# A nanobody against a Burkholderiales antibiotic biosynthesis monooxygenase

The nanobody covered a patch of this antibiotic biosynthesis monooxygenase where helices and a connecting loop lay beside β-strands. The surface was largely hydrophobic, with polar and charged groups among the nonpolar ones, and the binder met it through CDR2 and CDR3.

Target sequence: MPNASASDPAAPVFRVDKFVVPAEALPEVIAQIKRVHTILEKVPGCLRRRVLSQTGGAGEFNVINYIEWASADAIAAAVQLVQQQFEHEGFDPAAFMKQLGVRADMGFYSEV

Starting nanobody: QVQLVESGGGSVQAGGSLRLSCAASGRTISDYVFAWFRQAPGKERENVAVIITVLGITYYAESVKGRFTISRDNAKNTVYLQMNSLKPEDTAVYYCAARLDIGYSYNFESGYDYWGQGTQVTVSS

The two are predicted to dock like this:
């Protein structure tokens, strides 16, 4: 029996960022996440983007950023593009989150 | 939580090479994003290189691209900066920095919570 084809496509890498966003900061944080998504949609291998708002449950995370990536190379390209744009604008995302009181739990995931 | 100790700085002639080491203790380096920053006299501290250790993704400032390489050794819990083809303008104090937050922008120093003491690199003409 031949082995399963070596051409099996890599499963997407999932980026899931969970935020605790103070109520008064919600519009500004969501707008900024969506702005990053408009940059990412032009990156080859950015397969899907979602911004999710909590509609129920007792969990503390009220905003989720969800991105599907085809490969680590696509993520590396996105990092370059976003960093260059933020440098050009003088925009510091860590300072932005700290000033607005946002807490984050960010990670990469694989489907199991 | 993590403590960072730099080594490997020193003086070298232009065109020479140095390797900086950043030994981490307290937690494994796989939990963190690591960066090298540098500050030349009279200048703002600037990002030089980044490694997103969990994915092995690297980033370099344009001024060092092709000459510097950031890498890691998980067994030694250490991050490295190999600096080749050194120029006098590379003269600076070099800092290792770490963060748990894996965001999308790594070149601003305000995103890093853990810093080494810095190591001097001097490149003479």
């Amino acid at each position: 029996m031949p082995n399963a084809s070596a051409s099996d496509p890599a499963a997407p890498v999932f980026r899931v960022d969970k935020f605790v966003v103070p109520a008064e900061a919600l519009p500004e944080v969501i707008a900024q996440i969506k702005r990053v998504h408009t940059i990412l949609e032009k990156v080859p291998g950015c397969l899907r983007r979602r911004v999710l708002s909590q509609t129920g449950g007792a969990g503390e995370f009220n905003v989720i950023n969800y991105i599907e990536w085809a490969s680590a190379d696509a993520i590396a390209a996105a990092v370059q593009l976003v960093q260059q744009q933020f440098e050009h604008e003088g925009f510091d995302p860590a300072a932005f989150m700290k000033q607005l009181g946002v807490r984050a739990d960010m990670g990469f995931y694989s489907e199991v | 939580q993590v403590q960072l100790v730099e080594s490997g700085g020193g003086s070298v002639q232009a065109g020479g090479s140095l390797r900086l080491s950043c030994a981490a203790s307290g937690r494994t380096i796989s939990d963190y994003v690591f960066a090298w920053f540098r500050q030349a006299p009279g200048k703002e501290r600037e990002n030089v290189a980044v490694i997103i250790t969990v994915l092995g993704i690297t980033y370099y400032a344009e001024s060092v691209k092709g000459r510097f390489t950031i890498s890691r050794d998980n067994a030694k819990n250490t991050v490295y900066l190999q600096m080749n083809s050194l120029k006098p303008e590379d003269t600076a104090v070099y800092y290792c920095a770490a963060r748990l937050d894996i965001g999308y922008s790594y070149n601003f120093e305000s995103g890093y919570d853990y810093w080494g003491q810095g190591t001097q690199v001097t490149v003479s003409s």

All structures and binding outcomes described here came from computation, and none was measured. Residues are numbered sequentially along each chain, not by an antibody scheme. In each round a script mutated the parent, the best binder so far, which stayed in place unless a variant surpassed it.

## CDR2 and CDR3 along the helices

Round 1 introduced I52G+Y59P. The binder's Ile52 had only grazed target Val79, while its Tyr59 lay against target Gln80 and Gln83. Predicted affinity fell sharply, and no reliable pose emerged. Glycine loosens a backbone and proline removes an amide hydrogen, so either could have disturbed the strands supporting CDR2.

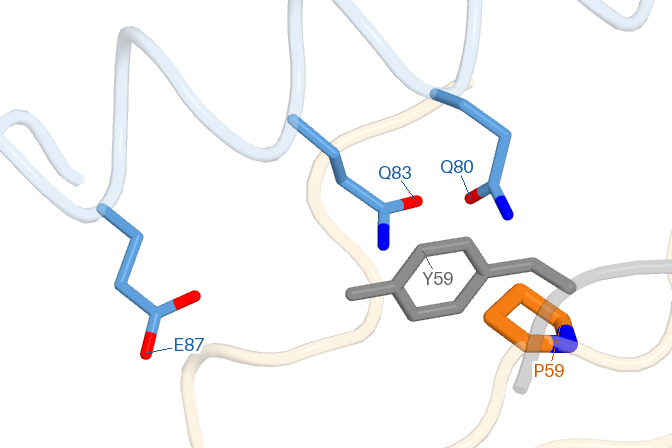
Y59P beside target Gln80, Gln83 and Glu87, with the old side chain gray, the new one orange and target residues blue. Dashes in these pictures mark polar contacts in a single prediction; the text follows the consensus of the predictions, so the two can differ.

In round 2, Y104L+Y106Q replaced two CDR3 tyrosines. Tyr104 had rested on target Arg15 and Ile67, and Tyr106 on target Val79 and Gln83, its backbone hydrogen-bonding to the latter. The variant was a far poorer predicted binder and could not be placed with confidence. Removing both rings probably cost too much packing surface.

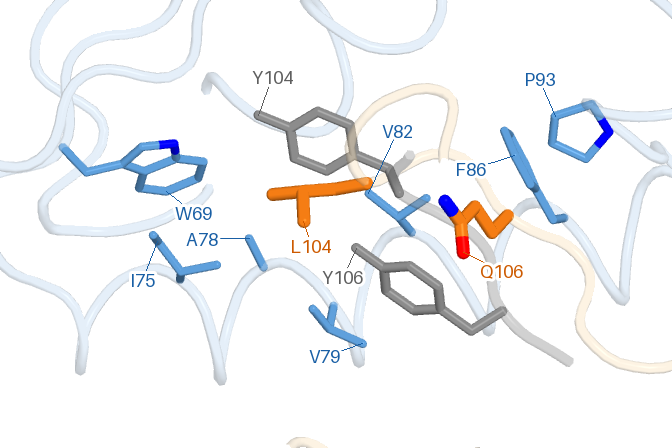
Y104L+Y106Q among target Trp69, Val79, Val82 and Phe86.

Round 3 tested G103K+F108Y. The binder's Gly103 had made a backbone hydrogen bond to target Arg15, and its Phe108 had nestled among target Phe86, Phe91, Asp92 and Pro93. The modelled interaction got weaker. Lys103 reached target Met97 and Met106 but lacked the Arg15 bond, while Tyr108 traded packing on target Phe86 for hydrogen bonds to the backbone of Phe86 and Phe91. Binder Ser110 also lost its backbone bond to target Lys98. The new polar contacts apparently did not repay these losses.

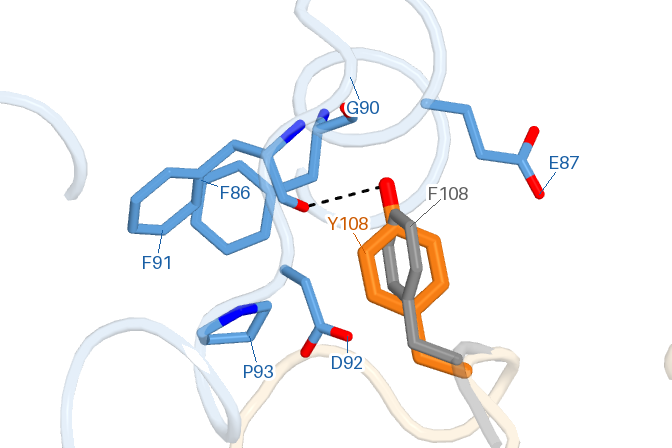
F108Y beside target Phe86, Phe91, Asp92 and Pro93.

Y59S+G103W, in round 4, removed the binder's ring from target Gln80 and Gln83 and replaced the glycine bonded to target Arg15. Predicted affinity held about level. Ser59 hydrogen-bonded to Gln83, and Trp103 spread across target Phe19, Pro93, Ala94, Met97 and Met106. That hydrophobic coverage may have offset the loss of backbone bonds to target Arg15 and Lys98.

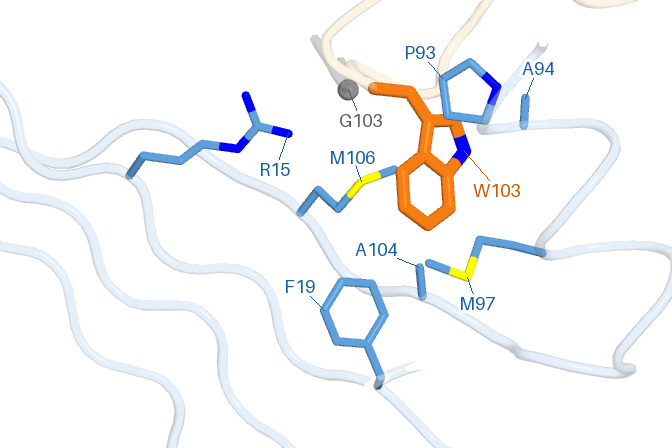
G103W among target Arg15, Phe19, Pro93, Met97 and Met106.

Round 5 paired Y59F+N107S, altering the same binder tyrosine and an asparagine that had packed against and hydrogen-bonded to target Glu87. The modelled interaction was essentially unchanged. Phe59 settled on target Ala76, Val79 and Gln80, and Ser107 kept a bond to Glu87, suggesting that neither original side chain was essential.

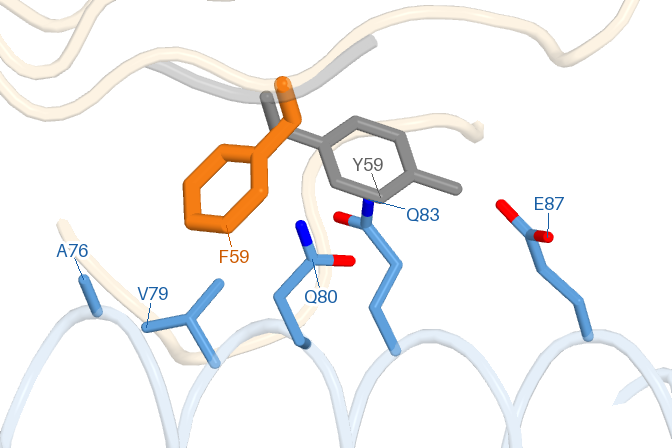
Y59F near target Ala76, Val79, Gln80 and Gln83.

## CDR3 on the strands, and the rim around it

Round 6 brought I102R+Y104G. The binder's Ile102 had covered target Arg15, Met106, Gly107 and Phe108, and its Tyr104 had touched target Arg15 and Ile67. The pair was predicted to weaken binding greatly. Both replacements made only glancing contact, and binder Gly103 lost its bond to Arg15. The likely causes were a stripped hydrophobic surface and a positive charge introduced near the target's arginine.

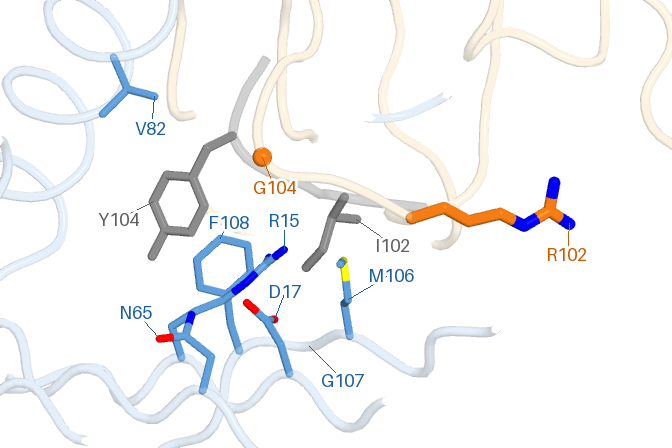
I102R+Y104G near target Arg15, Met106, Gly107 and Phe108.

Round 7 changed the same binder residues, with the same starting contacts around target Arg15, through I102A+Y104F. This variant was a better predicted binder and became the parent. Ala102 still packed on target Met106, Gly107 and Phe108 and added a backbone-to-backbone hydrogen bond with Met106. Phe104 kept the tyrosine's contacts and gained target Leu40 and Val82, although binder Ser110 let go of target Lys98. A small side chain plausibly let the backbones meet, and a ring without a hydroxyl suited nonpolar neighbours, but the two contributions could not be separated.

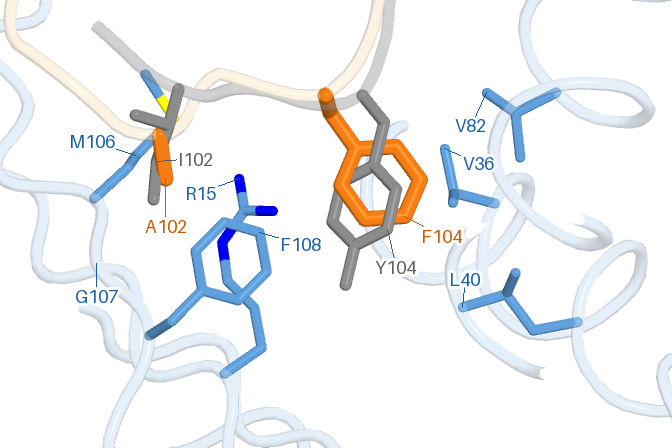
I102A+Y104F with target Arg15, Leu40, Val82 and Met106.

For round 8, L55R+S105A altered a binder leucine resting on target Phe108 and a serine against target Phe86 and Pro93. Predicted affinity fell. Arg55 turned to target Ala6 and Ala72 and hydrogen-bonded to the backbone of target Asp8 and Ala11, while Ala105 preserved the serine's contacts. The new bonds, near a possibly mobile chain end, seemed not to compensate for binder Ala102 losing its bond to target Met106.

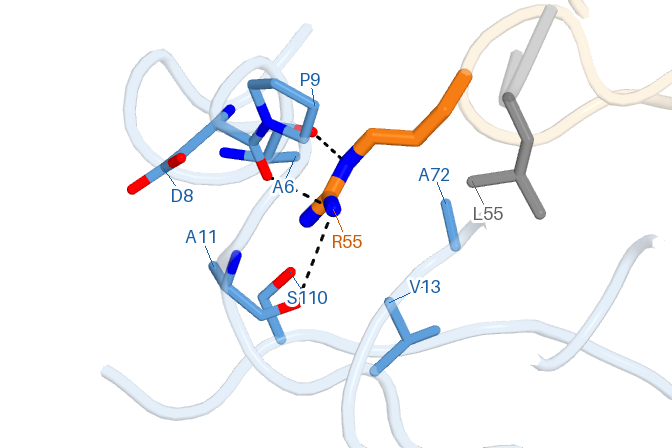
L55R near target Ala6, Asp8, Ala11 and Ala72.

Round 9 applied Y106L+S110E to the binder tyrosine on target Val79 and Gln83 and the serine hydrogen-bonded to target Asp92. The modelled interaction got much weaker. Glu110 formed a salt bridge with target Lys98, but Leu106 scarcely reached Gln83, and binder Ala102 came away from target Met106. One charge pair, itself close to the acidic Asp92, probably could not make up for a loosened loop.

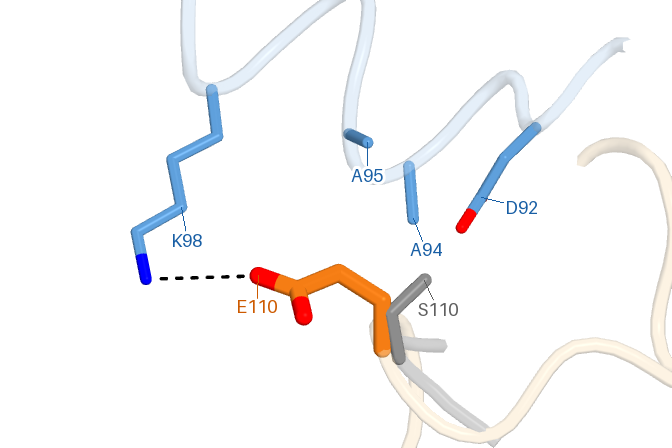
S110E beside target Asp92, Ala94, Ala95 and Lys98.

In round 10, Y59T+F104I replaced the binder rings lying on target Gln80 and Gln83 and on target Arg15, Leu40, Ile67 and Val82, respectively. The mutations were predicted to strengthen binding, and the variant took over as parent. Thr59 merely brushed the helix. Ile104 packed on target Val82, Phe86 and Pro93, and binder Asn107 gained contact with target Gln83. The branched isoleucine may have fitted this hydrophobic corner well, though threonine, which favors strands, could also have helped.

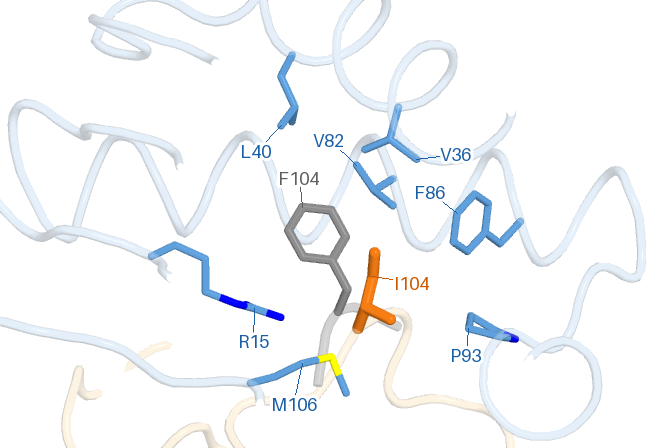
F104I among target Arg15, Leu40, Val82, Phe86 and Pro93.

Round 11 examined A102F+I104Y, where the binder's alanine had bonded to the target Met106 backbone and its isoleucine had touched target Val82, Phe86 and Pro93. The result was a poorer predicted binder. Phe102 exchanged the Met106 bond for one to target Arg15, and Tyr104 moved toward target Leu40, Ala78 and Trp69, hydrogen-bonding to the last. Added bulk may have kept the loop from lying against the strand.

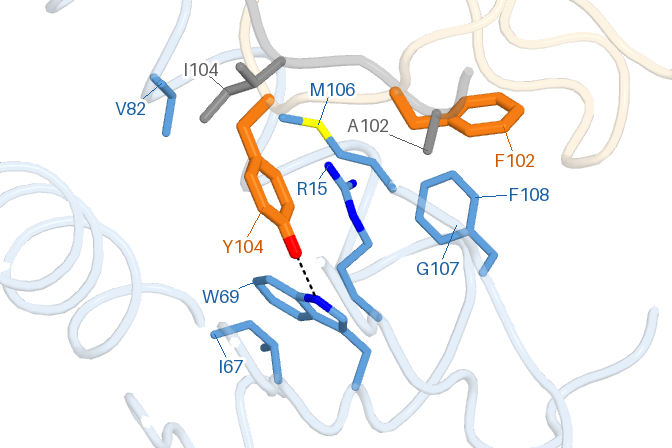
A102F+I104Y near target Arg15, Trp69, Val82 and Met106.

## The aromatic patches and the CDR3 backbone

S105N+F108K followed in round 12. The binder's Ser105 and Phe108 had both packed on target Phe86 and Pro93, the ring also reaching target Phe91 and Asp92. Predicted affinity dropped steeply. Asn105 retained the serine's contacts, but Lys108 abandoned the patch for a salt bridge with target Glu87, and binder Ile104 lost target Phe86. An ion pair was probably a poor substitute for aromatic packing.

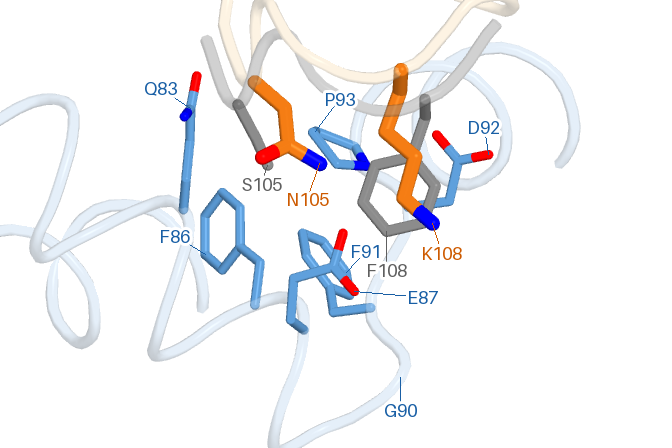
S105N+F108K around target Phe86, Glu87, Phe91 and Pro93.

Round 13 combined L55R+I104L. Binder Leu55 had lain on target Ile75 and Phe108, and binder Ile104 on target Val82, Phe86 and Pro93. Binding was predicted to weaken substantially. The pose shifted, leaving Arg55 skimming target Ser5 through Pro9 and Leu104 hardly touching target Arg15. The bond to target Met106 disappeared too. Two hydrophobic supports seemed to have failed together, so leucine's different branching could not be blamed alone.

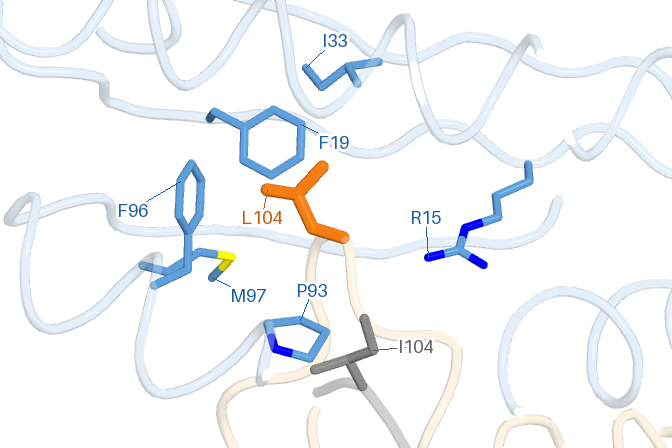
I104L near target Arg15, Phe19 and Pro93, with the old binder superimposed on the new pose.

Round 14 made G103Y+S110Y at the binder residues hydrogen-bonded to target Arg15 and Asp92, respectively. The modelled interaction got far weaker, with no dependable pose. Tryptophan had been accommodated at binder position 103, so size there was an insufficient explanation, and replacing the small serine may have mattered.

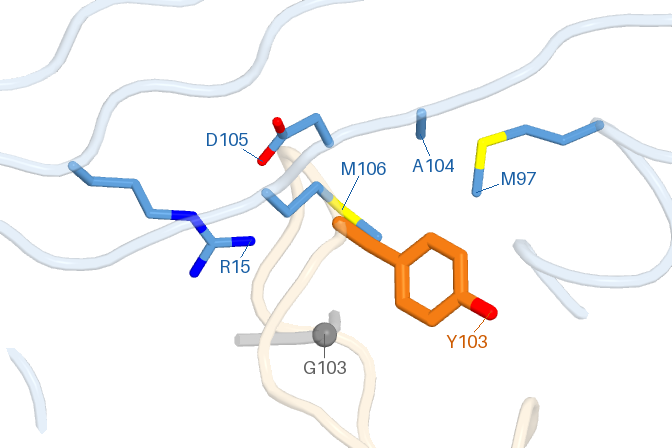
G103Y near target Arg15, Met97 and Met106, with the variant superimposed on the parent's pose.

Round 15 used G103T+Y106W, replacing the binder glycine bonded to target Arg15 and the tyrosine that packed on target Val79 and bonded through its backbone to target Gln83. Predicted affinity fell a long way. Thr103 touched target Met106, and Trp106 lay on target Val79 and Phe108, but both backbone bonds vanished, as did that of binder Ala102. The larger residues had presumably displaced the loop.

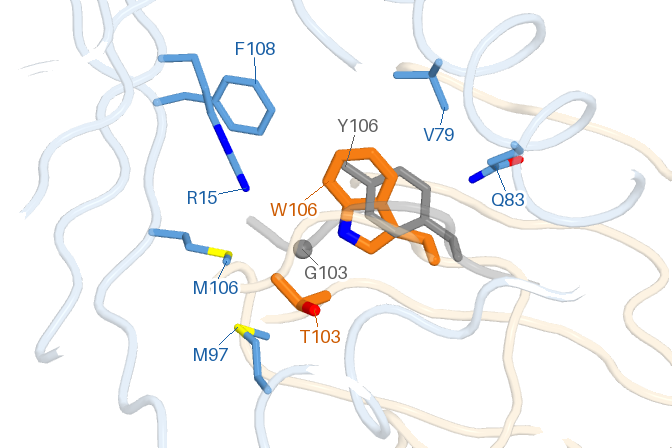
G103T+Y106W with target Arg15, Val79, Gln83 and Met106.

In round 16 came S30T+Y106R. Binder Ser30, in CDR1, had just grazed target Ser5, while binder Tyr106 held target Val79 and Gln83. The variant was a much poorer predicted binder. Thr30 made no lasting contact, Arg106 sat close to target Arg15, and the bond to target Met106 was lost. Like-charge repulsion and the missing ring were the likeliest causes.

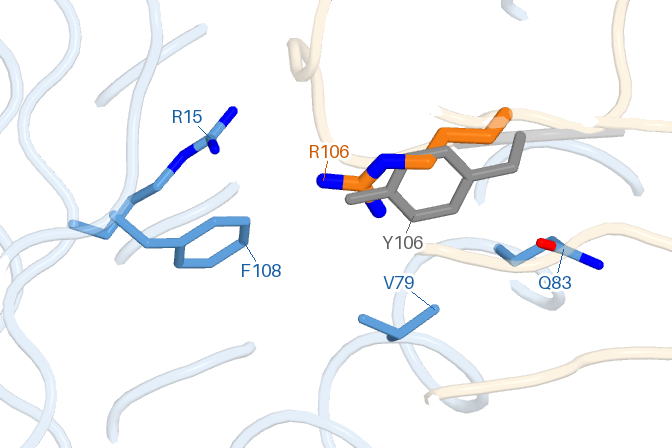
Y106R near target Arg15, Val79, Gln83 and Phe108.

Round 17 tried T59S+Y106V on the binder threonine that skimmed the helix and the tyrosine seated on target Val79 and Gln83. These were predicted to weaken binding severely. Ser59 hydrogen-bonded to Gln83, but Val106 made only faint contact with it, and binder Ala102 left target Met106. Since Ser59 had been tolerated earlier, the short valine was the stronger suspect.

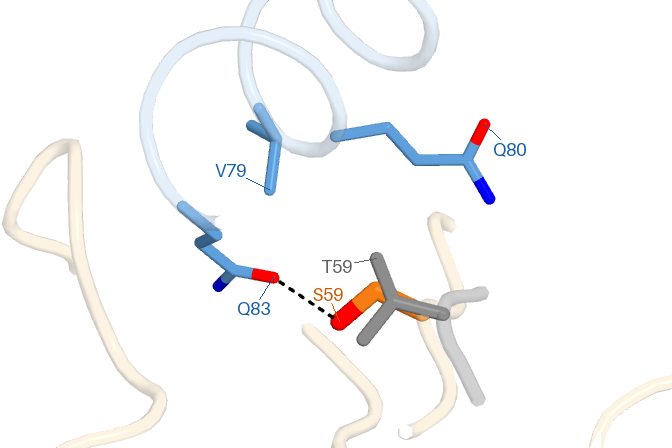
T59S beside target Val79, Gln80 and Gln83.

## The flanks of CDR3 and the tip of CDR2

Round 18 introduced A102V+S110T, enlarging the binder alanine paired with target Met106 and the serine bonded to target Asp92. Predicted affinity fell heavily, and no trustworthy pose was found. Both mutations added branching next to the backbone, which may have hindered close approach, although the starting binder had accommodated the similarly branched Ile102.

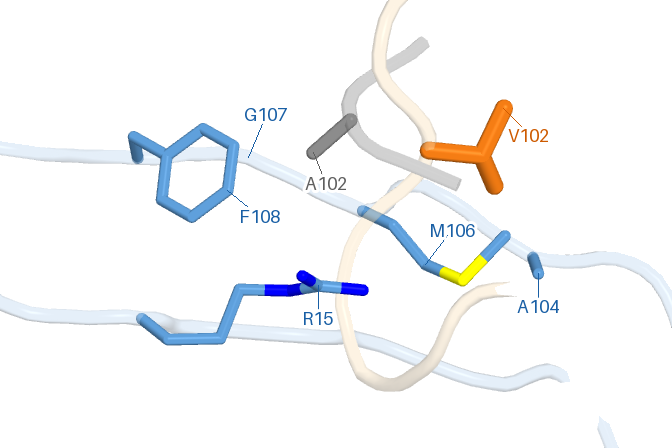
A102V near target Arg15, Met106 and Phe108, with the variant superimposed on the parent's pose.

L55G+I57V made up round 19. The binder's Leu55 had packed on target Ile75 and Phe108, and its Ile57 on target Ile75 and Ala76. The modelled interaction got very much weaker, and the binder's placement was uncertain. Shortening both side chains probably removed much of CDR2's hydrophobic grip.

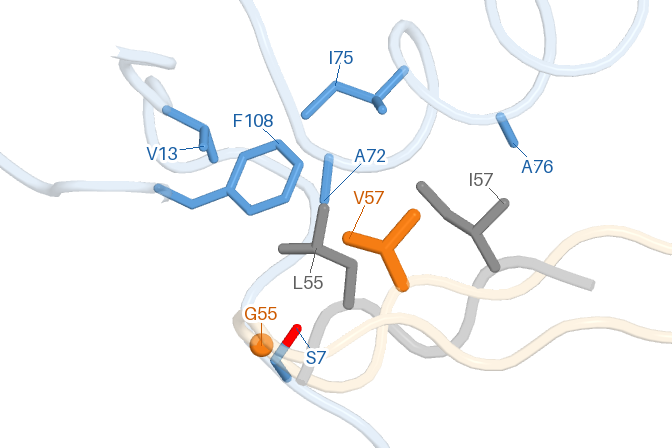
L55G+I57V near target Ala72, Ile75, Ala76 and Phe108.

## The interface as a whole

The best design came from round 10 and differed from the start by Y59T+I102A+Y104I. It was a far better predicted binder than the starting nanobody, with a confidently modelled interface.

Final nanobody: QVQLVESGGGSVQAGGSLRLSCAASGRTISDYVFAWFRQAPGKERENVAVIITVLGITTYAESVKGRFTISRDNAKNTVYLQMNSLKPEDTAVYYCAARLDAGISYNFESGYDYWGQGTQVTVSS

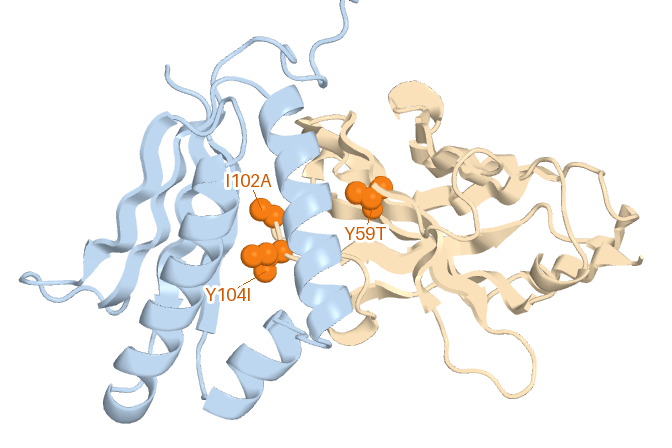
The whole final complex, with the target pale blue, the binder pale orange and side chains differing from the start shown as orange spheres.

Because mutations came in pairs, preferences at single positions remained inferences. The predictions favored hydrophobic packing combined with backbone hydrogen bonds. In CDR2, aliphatic Ile52, Leu55 and Ile57 covered target Ile75, Ala76 and Phe108, while binder position 59 accepted several side chains.

In CDR3, the predictions favored a small Ala102 against the target Met106 backbone, Gly103 bonded to target Arg15, and a nonpolar Ile104 on target Val82, Phe86 and Pro93. They also favored two binder aromatics, Tyr106 at target Val79 and Gln83 and Phe108 at target Phe86, Phe91 and Pro93, along with a small Ser110 bonded to target Asp92. Every variant that replaced binder Tyr106 or Ser110 was a far poorer predicted binder.

The models argued against positive charge near target Arg15, trimming the CDR2 hydrophobes, added bulk that cost backbone bonds, and trading nonpolar packing for salt bridges at the rim.